# Substitutions in an antibody against a PaaR repeat-containing protein

The surface this antibody covered on its target, a PaaR repeat-containing protein from Pseudomonadota, was mostly loop, with a few strand residues alongside. It offered prolines, alanines and isoleucines to pack against, backbone groups for hydrogen bonding, and a negatively charged glutamate. Every structure and binding outcome described here was predicted by computer, and none was measured.

Target sequence: MPAVTLKGHMGSGHGCWPPRPNVEGESRFTVRGIPVHCQGHAWGAHTCPSIPETHASILAAGAPRFTVAGRQIGRIGDPVACGSTVAQGETRFTVGG

Starting antibody Fv: VH: QVQLQESGPGLVKPSETLSLTCTVSGFISELDSWHWVRQAPGKGLEWLGVINIKGLTYYNTPFTSRLTISVDTSKNQFSLKLSSVTAADTAVYYCARHYLTGIDHWGQGTLVTVSS VL: EIVLTQSPDFQSVTPKEKVTITCRASQSVNYNLHWYQQKPDQSPKLLIKHAFALESGIPSRFSGSGSGTDFTLTINSLEAEDAATYYCQQTKDFPRTFGQGTKLEIK

Backbone model:
Amino acid sequence: MPAVTLKGHMGSGHGCWPPRPNVEGESRFTVRGIPVHCQGHAWGAHTCPSIPETHASILAAGAPRFTVAGRQIGRIGDPVACGSTVAQGETRFTVGG
Amino acid sequence: QVQLQESGPGLVKPSETLSLTCTVSGFISELDSWHWVRQAPGKGLEWLGVINIKGLTYYNTPFTSRLTISVDTSKNQFSLKLSSVTAADTAVYYCARHYLTGIDHWGQGTLVTVSS
Amino acid sequence: EIVLTQSPDFQSVTPKEKVTITCRASQSVNYNLHWYQQKPDQSPKLLIKHAFALESGIPSRFSGSGSGTDFTLTINSLEAEDAATYYCQQTKDFPRTFGQGTKLEIK
């Protein structure tokens, strides 16, 4: 079962856009005081050095059957809309589905 | 609030250079990118290229030999030059801002007619 | 280059109807598919970003779905003001590309 991802955890990057962290989580549900990151929550900006685009993104999908405040909980492997995947999580909390 | 305004000649002769300016009012950041898109009368949208505030560009493949996009940061302006125009280049030309997650602002467009 | 094919090209609909417009990409764009509305004699306006995320200020009757190659824009209860041409756009790769457009006319 994939580990739950938290606010500030890293994505994989995609193409020439490097890895970067998400910047948003659900304050009503925390792990070790850190909000869990959910569907629709923001990912920070990242810049490709060779293409004139800096973009931010959102978590596109999380666990289909586990929601927090109406949003699917994010996990390692879940898609970021820009093409990154979630690459970091809290190994003590895993969610299937 | 960001506003975009295209300006330039509405009529250009065949084989000459089409030249347009996009004037930006409001805040410009390093996170922005500025797109040019055109629309021939009665047709769909055609993406031309993009520039950022540092002058880095990317052009659509059919236009790489004819298109130059540039920036003048002192005037908050982005320019488009399309050389060797033909009647096929007749279109409404838009500039547009991409900020973080999408193109969120478009200029009102300016019609350029290529005719003798 | 990623080709986007919209369906239908044109649709005449009655107010209050539910309308579905599709966009098919020639290769996967993941969630990098966005929807624009262009009313007659106006600039395009962003409706939906990243396949499903509604842009601020856009009425909730608009929704988007899909990922990969198959995407749908849905208008649940058409209003007269929704008469427009709708375009999908992919931002997975450069060059950016648009679908050919779907024109909606409302009775």

HC and LC mark the antibody's heavy and light chains, and numbering runs sequentially along each chain rather than following an antibody scheme.

At the start, the second HC binding loop, CDR-H2, gathered around target P52, while CDR-H3 lay along target E53, H55 and A56. LC R96 formed a salt bridge with target E53, and other LC residues covered a patch that included target I58, A60, P79, A81 and C82. Each mutant was made from, and compared with, the best design up to that point, called the baseline.

## HC H98Y

HC H98, in CDR-H3, rested against target E53 and H55. With tyrosine in its place, predicted binding rose, and the mutant became the baseline. The tyrosine touched the same two residues, so the gain involved no new partner. Its larger aromatic ring may simply have covered this stretch of loop more fully.

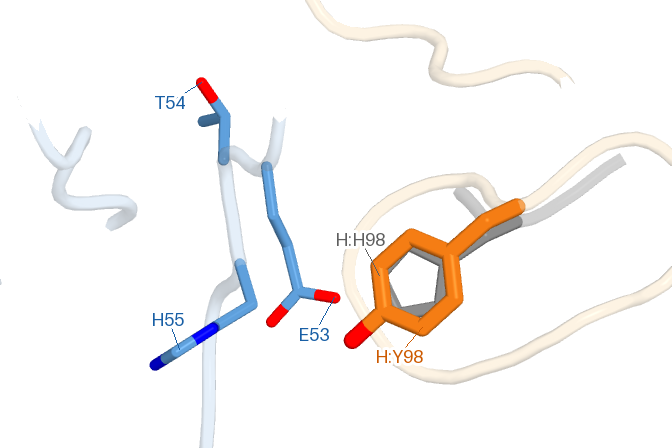
HC H98Y beside target E53, T54 and H55, with the old side chain gray, the new one orange and target residues blue. The close-ups each come from a single predicted structure, whose polar contacts are dashed; some don't hold up in repeat predictions, and the text doesn't count them.

## HC Y98S

Serine replaced the newly installed tyrosine that lay against target E53 and H55. This variant was expected to bind far less tightly than the baseline and was dropped. Serine made no lasting target contact, and HC T101 lost target A56. Contacts appeared elsewhere, including a backbone hydrogen bond between LC Y31 and target A81, but apparently could not make up for the missing ring.

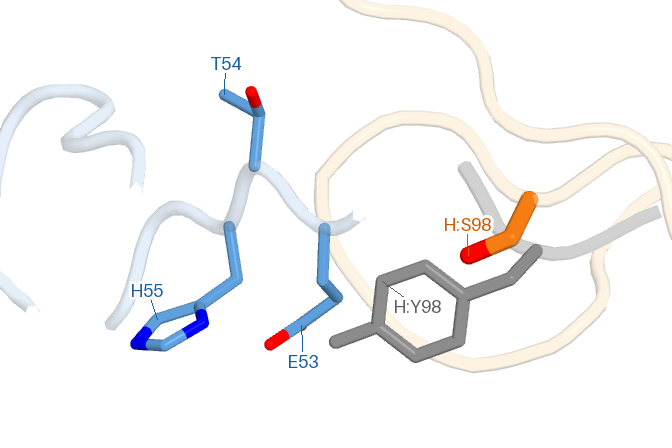
HC Y98S with target E53, T54 and H55.

## HC N52R

HC N52 was one of the CDR-H2 residues cradling target P52. The arginine variant behaved as a compromised binder in the prediction, so asparagine stayed. Arginine still touched the proline, and the contacts did not explain the loss. A long, charged side chain may have been awkward to fit beside that nonpolar ring.

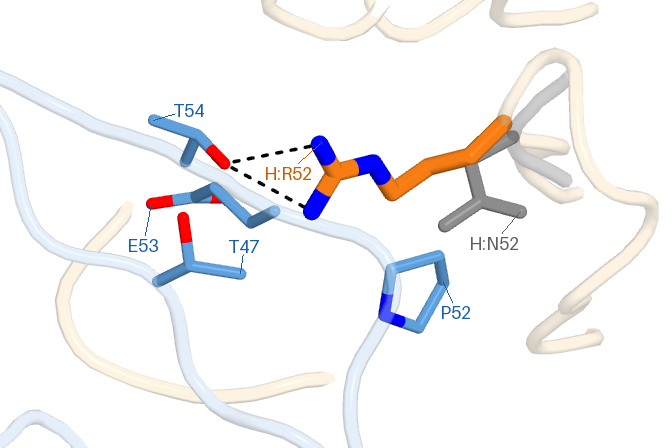
HC N52R with target T47, P52, E53 and T54.

## LC R96M

LC R96, in CDR-L3, supplied the salt bridge to target E53. With methionine there, computed binding fell sharply, and arginine was retained. The uncharged methionine only grazed the glutamate. HC Y98 gained a hydrogen bond to target E53 and LC F94 packed against it, but these neutral partners were probably a poor replacement for an opposite charge.

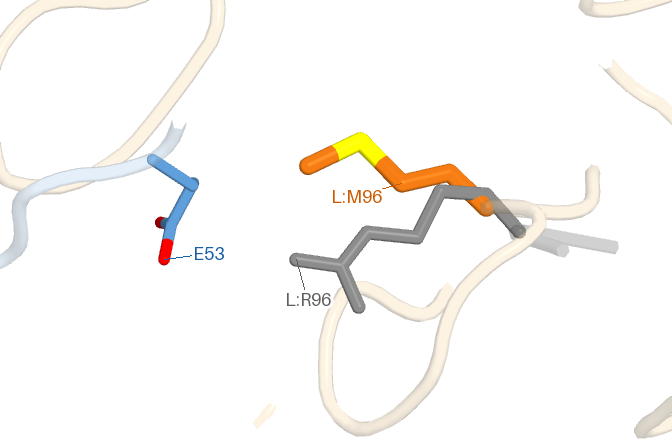
LC R96M beside target E53.

## HC L100W

HC L100, in CDR-H3, shared a backbone-to-backbone hydrogen bond with target A56. The tryptophan variant was predicted to bind much more weakly than the baseline and was discarded. Its pose was too uncertain for contacts to be assigned. A backbone bond needs the two chains to lie close together, and the bulky indole may have prevented that.

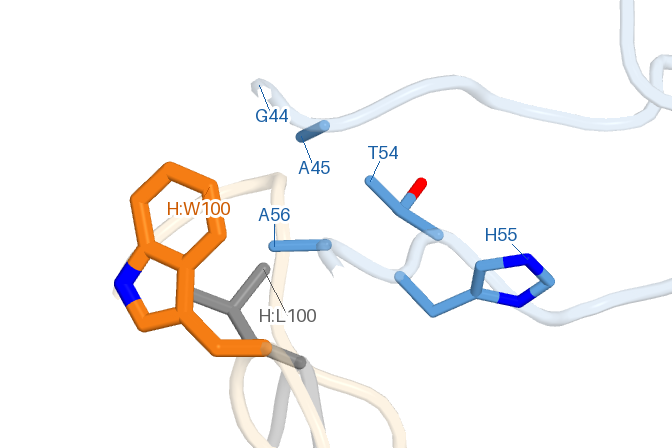
HC L100W among target G44, A45, T54, H55 and A56.

## HC V50I/HC Y98H/LC Y31K

In the baseline, HC V50 touched target P52, HC Y98 met target E53 and H55, and LC Y31 in CDR-L1 spanned target A60, P79 and A81. The triple mutant was modelled as a severely compromised binder and was not kept.

Isoleucine still met the proline, but histidine retained only target E53 and lysine only target A60. LC N32 also lost its hold on target C82, although a few contacts formed elsewhere. Removing both tyrosines plausibly thinned the packing, but the cost could not be divided among the substitutions.

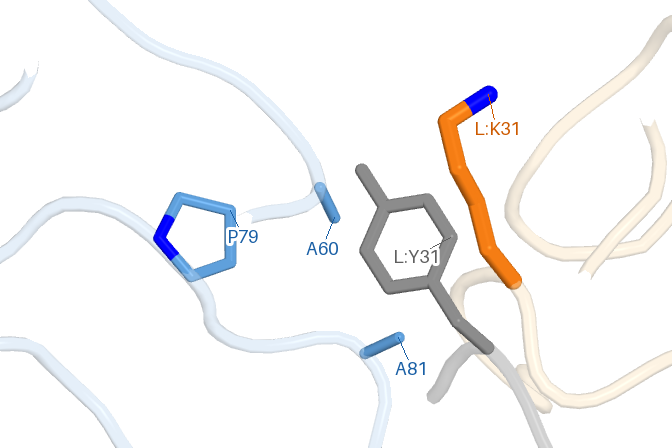
LC Y31K with target A60, P79 and A81.

## HC Y58R

HC Y58, in CDR-H2, made only glancing contact with target P52 in the baseline. With arginine in place, predicted binding improved, and the substitution was carried forward alongside HC H98Y. Arginine lay against target I51 and P52 and formed a hydrogen bond to the backbone of target S50. It probably suited the site because its long stem could pack while its polar tip reached the backbone.

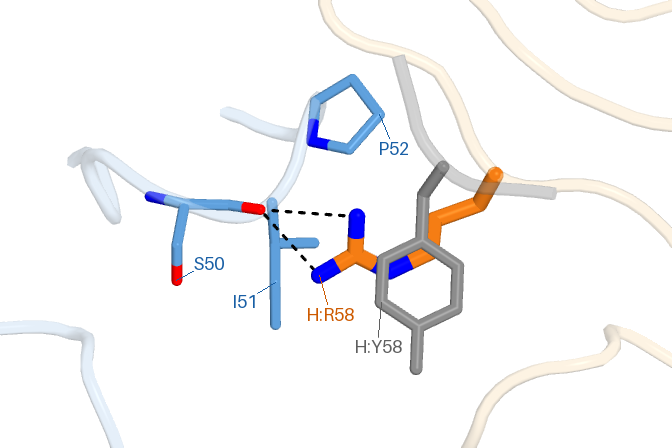
HC Y58R with target S50, I51 and P52.

## HC Y98S/LC F52R/LC R96Y

These substitutions removed the HC Y98 ring from target E53 and H55, the LC F52 ring in CDR-L2 from target I58 and A60, and the LC R96 salt bridge to target E53. The variant was expected to bind far less tightly, and the baseline stood. None of the new residues could be placed reliably. Losing the tyrosine or the arginine had already been costly alone, so this mutant said little about LC F52R itself.

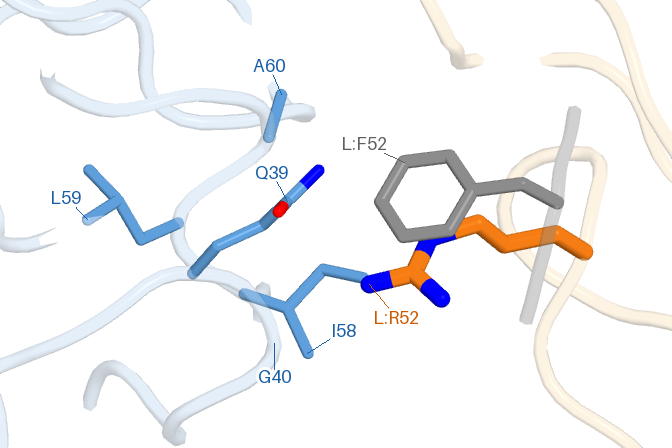
LC F52R near target Q39, G40, I58, L59 and A60.

## HC I28F

HC I28, in CDR-H1, had no consistent contact with the target. The phenylalanine variant behaved as the baseline's equal in the prediction and was not adopted. The ring found no steady partner either, and HC L31 lost contact with target T54 at no evident cost. This position probably lay too far from the target for added bulk to help.

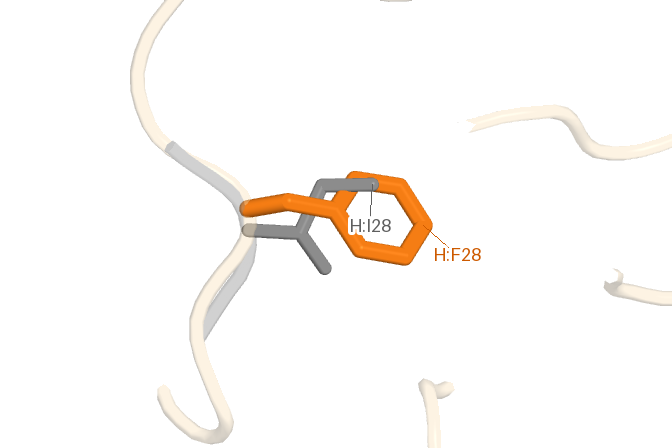
HC I28F, with no target residue near enough to be drawn.

## HC R58L/HC L100Y/LC R96H

HC R58 had engaged target S50, I51 and P52, HC L100 had bonded to and packed against target A56, and LC R96 had paired with target E53. With all three replaced, computed binding dropped steeply, and the mutant was rejected. No dependable pose emerged for the new residues. Leucine has no side-chain hydrogen-bond donor, tyrosine adds bulk and histidine is usually neutral, so any of them could have contributed.

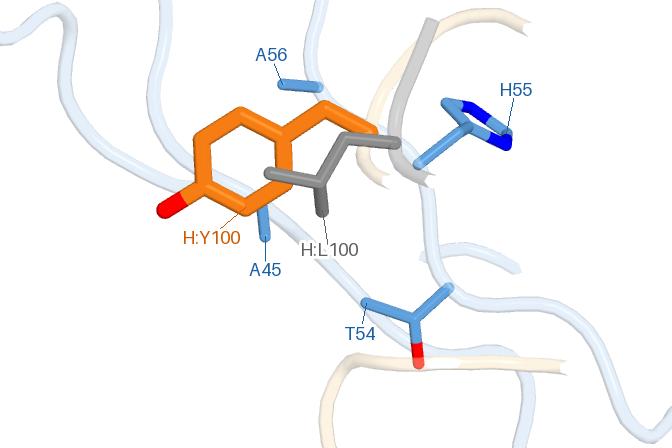
HC L100Y with target A45, T54, H55 and A56.

## HC R58Y/HC Y98R/LC R96K

This mutant reverted HC R58, which bonded to target S50, and changed two partners of target E53, HC Y98 and LC R96. It was predicted to bind much less tightly than the baseline and was set aside.

Both HC R98 and LC K96 formed salt bridges with target E53. However, HC R98 lacked the tyrosine's contact with target H55, and HC Y58 touched only target P52. A second salt bridge apparently did not repay what was given up, though the effect of lysine alone remained unknown.

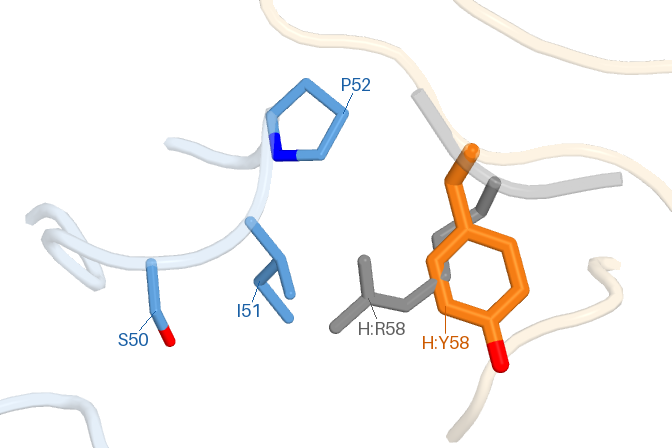
HC R58Y with target S50, I51 and P52.

## HC V50Y

HC V50 presented a small nonpolar side chain to target P52. The tyrosine variant was modelled as a poorer binder, so valine remained. Tyrosine made a hydrogen bond to the backbone of target P52, and HC R58 gained one to target I51. Meanwhile, HC N52, L56 and L31 lost contact with target P52, S50 and T54, respectively. The large ring may have gained its bond by displacing its neighbors.

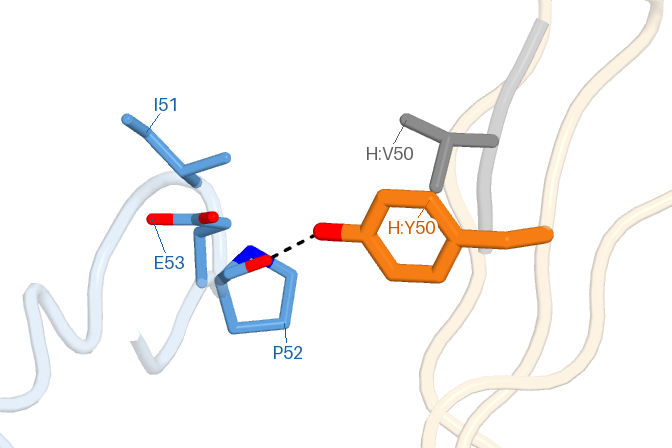
HC V50Y with target I51, P52 and E53.

## HC L31V

HC L31, in CDR-H1, leaned against target T54. With valine in place, predicted binding stayed about level, and the baseline was unchanged. Valine reached the same threonine, which suggested that a shorter aliphatic side chain was enough for this contact.

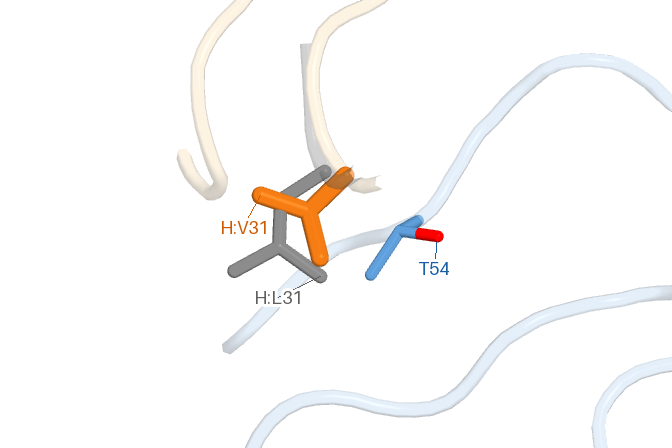
HC L31V beside target T54.

## HC L100S

Serine replaced the leucine that packed against target A56 and shared a backbone hydrogen bond with it. The variant was expected to bind far more weakly, so leucine was kept. Serine merely brushed target T54, H55 and A56, and the bond was gone. Together with the tryptophan result, this suggested that a medium-sized nonpolar side chain held the backbone in position to bond.

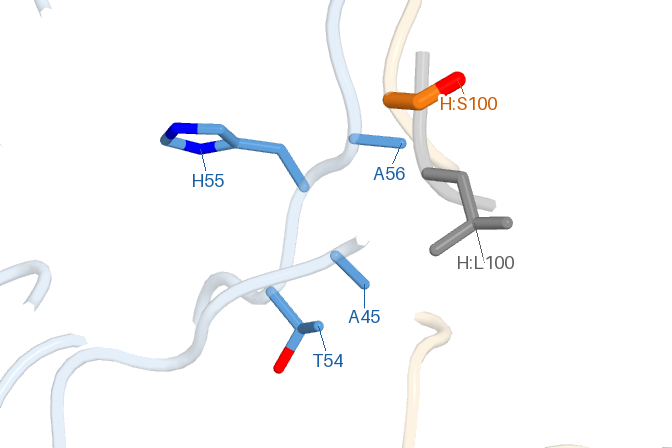
HC L100S with target A45, T54, H55 and A56.

## HC I53Y/HC R58Y/HC Y98R

HC I53, in CDR-H2, had no stable target partner, whereas HC R58 engaged target S50 through P52 and HC Y98 covered target E53 and H55. The combination behaved as a badly compromised binder in the prediction and was dropped.

HC Y53 found no partner either, and HC Y58 kept only target P52. HC R98 touched target E53 and bonded to the backbone of target T54, this time without a salt bridge. Two much weaker predicted binders now shared HC R58Y/HC Y98R, which cast suspicion on that pair without separating its members.

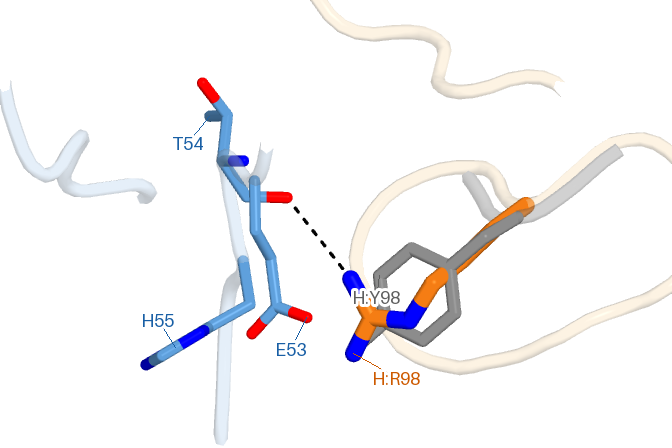
HC Y98R with target E53, T54 and H55.

## HC L31V/HC T57K/LC F94V

HC L31 touched target T54, HC T57 in CDR-H2 skimmed target P52, and LC F94 in CDR-L3 rested on target I51. With the three substitutions in place, predicted binding rose, and all were carried forward.

Both valines kept their predecessors' partners, and the lysine stayed marginal. Elsewhere, HC S33 gained a hydrogen bond to the backbone of target P52 and HC L100 met target T54, while HC R58 lost its packing against target P52. The interface may have settled into a better fit. Because HC L31V had been neutral alone, the gain probably involved one or both of the other substitutions.

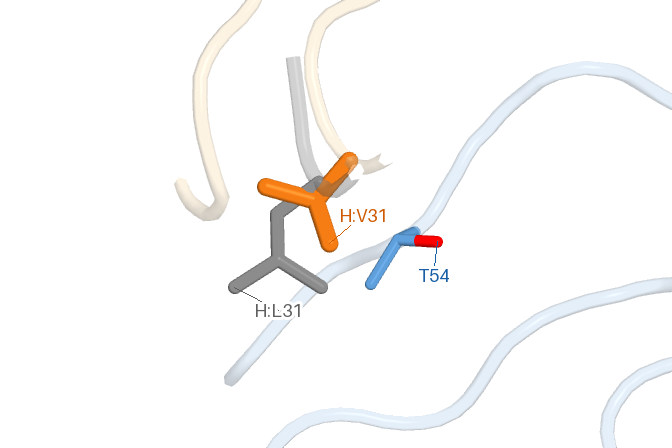
HC L31V, one of the three substitutions, beside target T54.

## The resulting design and what the target favored

That last mutant was the best design overall, predicted to bind far better than the starting antibody. It carried HC L31V/T57K/Y58R/H98Y and LC F94V.

Final sequence: VH: QVQLQESGPGLVKPSETLSLTCTVSGFISEVDSWHWVRQAPGKGLEWLGVINIKGLKRYNTPFTSRLTISVDTSKNQFSLKLSSVTAADTAVYYCARYYLTGIDHWGQGTLVTVSS VL: EIVLTQSPDFQSVTPKEKVTITCRASQSVNYNLHWYQQKPDQSPKLLIKHAFALESGIPSRFSGSGSGTDFTLTINSLEAEDAATYYCQQTKDVPRTFGQGTKLEIK

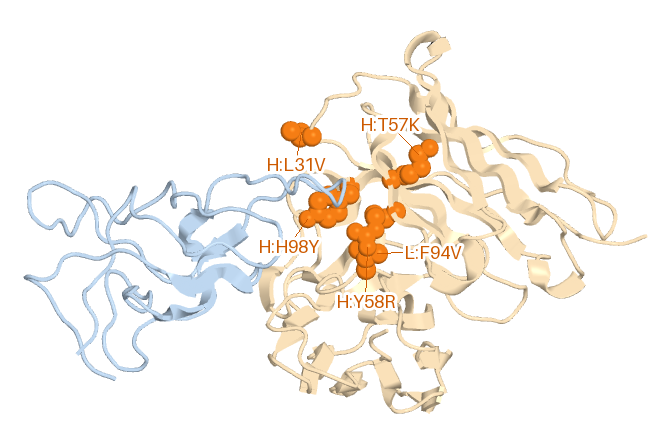
The final complex, with the target pale blue, the antibody pale orange and side chains that differ from the start as orange spheres.

The predictions favored an interface built around target P52 through A56. Target E53 was best served by a positively charged arginine at LC 96, with a tyrosine ring at HC 98 covering it and target H55. At HC 100, a medium-sized nonpolar leucine supported the backbone bond to target A56.

Around target P52, the models preferred compact HC V50 and N52, with HC L56 packing alongside. Arginine was favored over tyrosine at HC 58, although it was not among the final model's steady contacts. LC Y31, N32, H50 and F52 covered the largely nonpolar patch around target A60 and A81, but none was tested alone. Valine sufficed at HC 31 and, in the final combination, at LC 94.

The predictions argued against removing the charge at LC 96, giving up the tyrosine at HC 98, placing a very small or very large residue at HC 100, and adding bulk at HC 50 or HC 52. They also gave little reward to extra hydrogen bonds or salt bridges that came at the expense of these core contacts.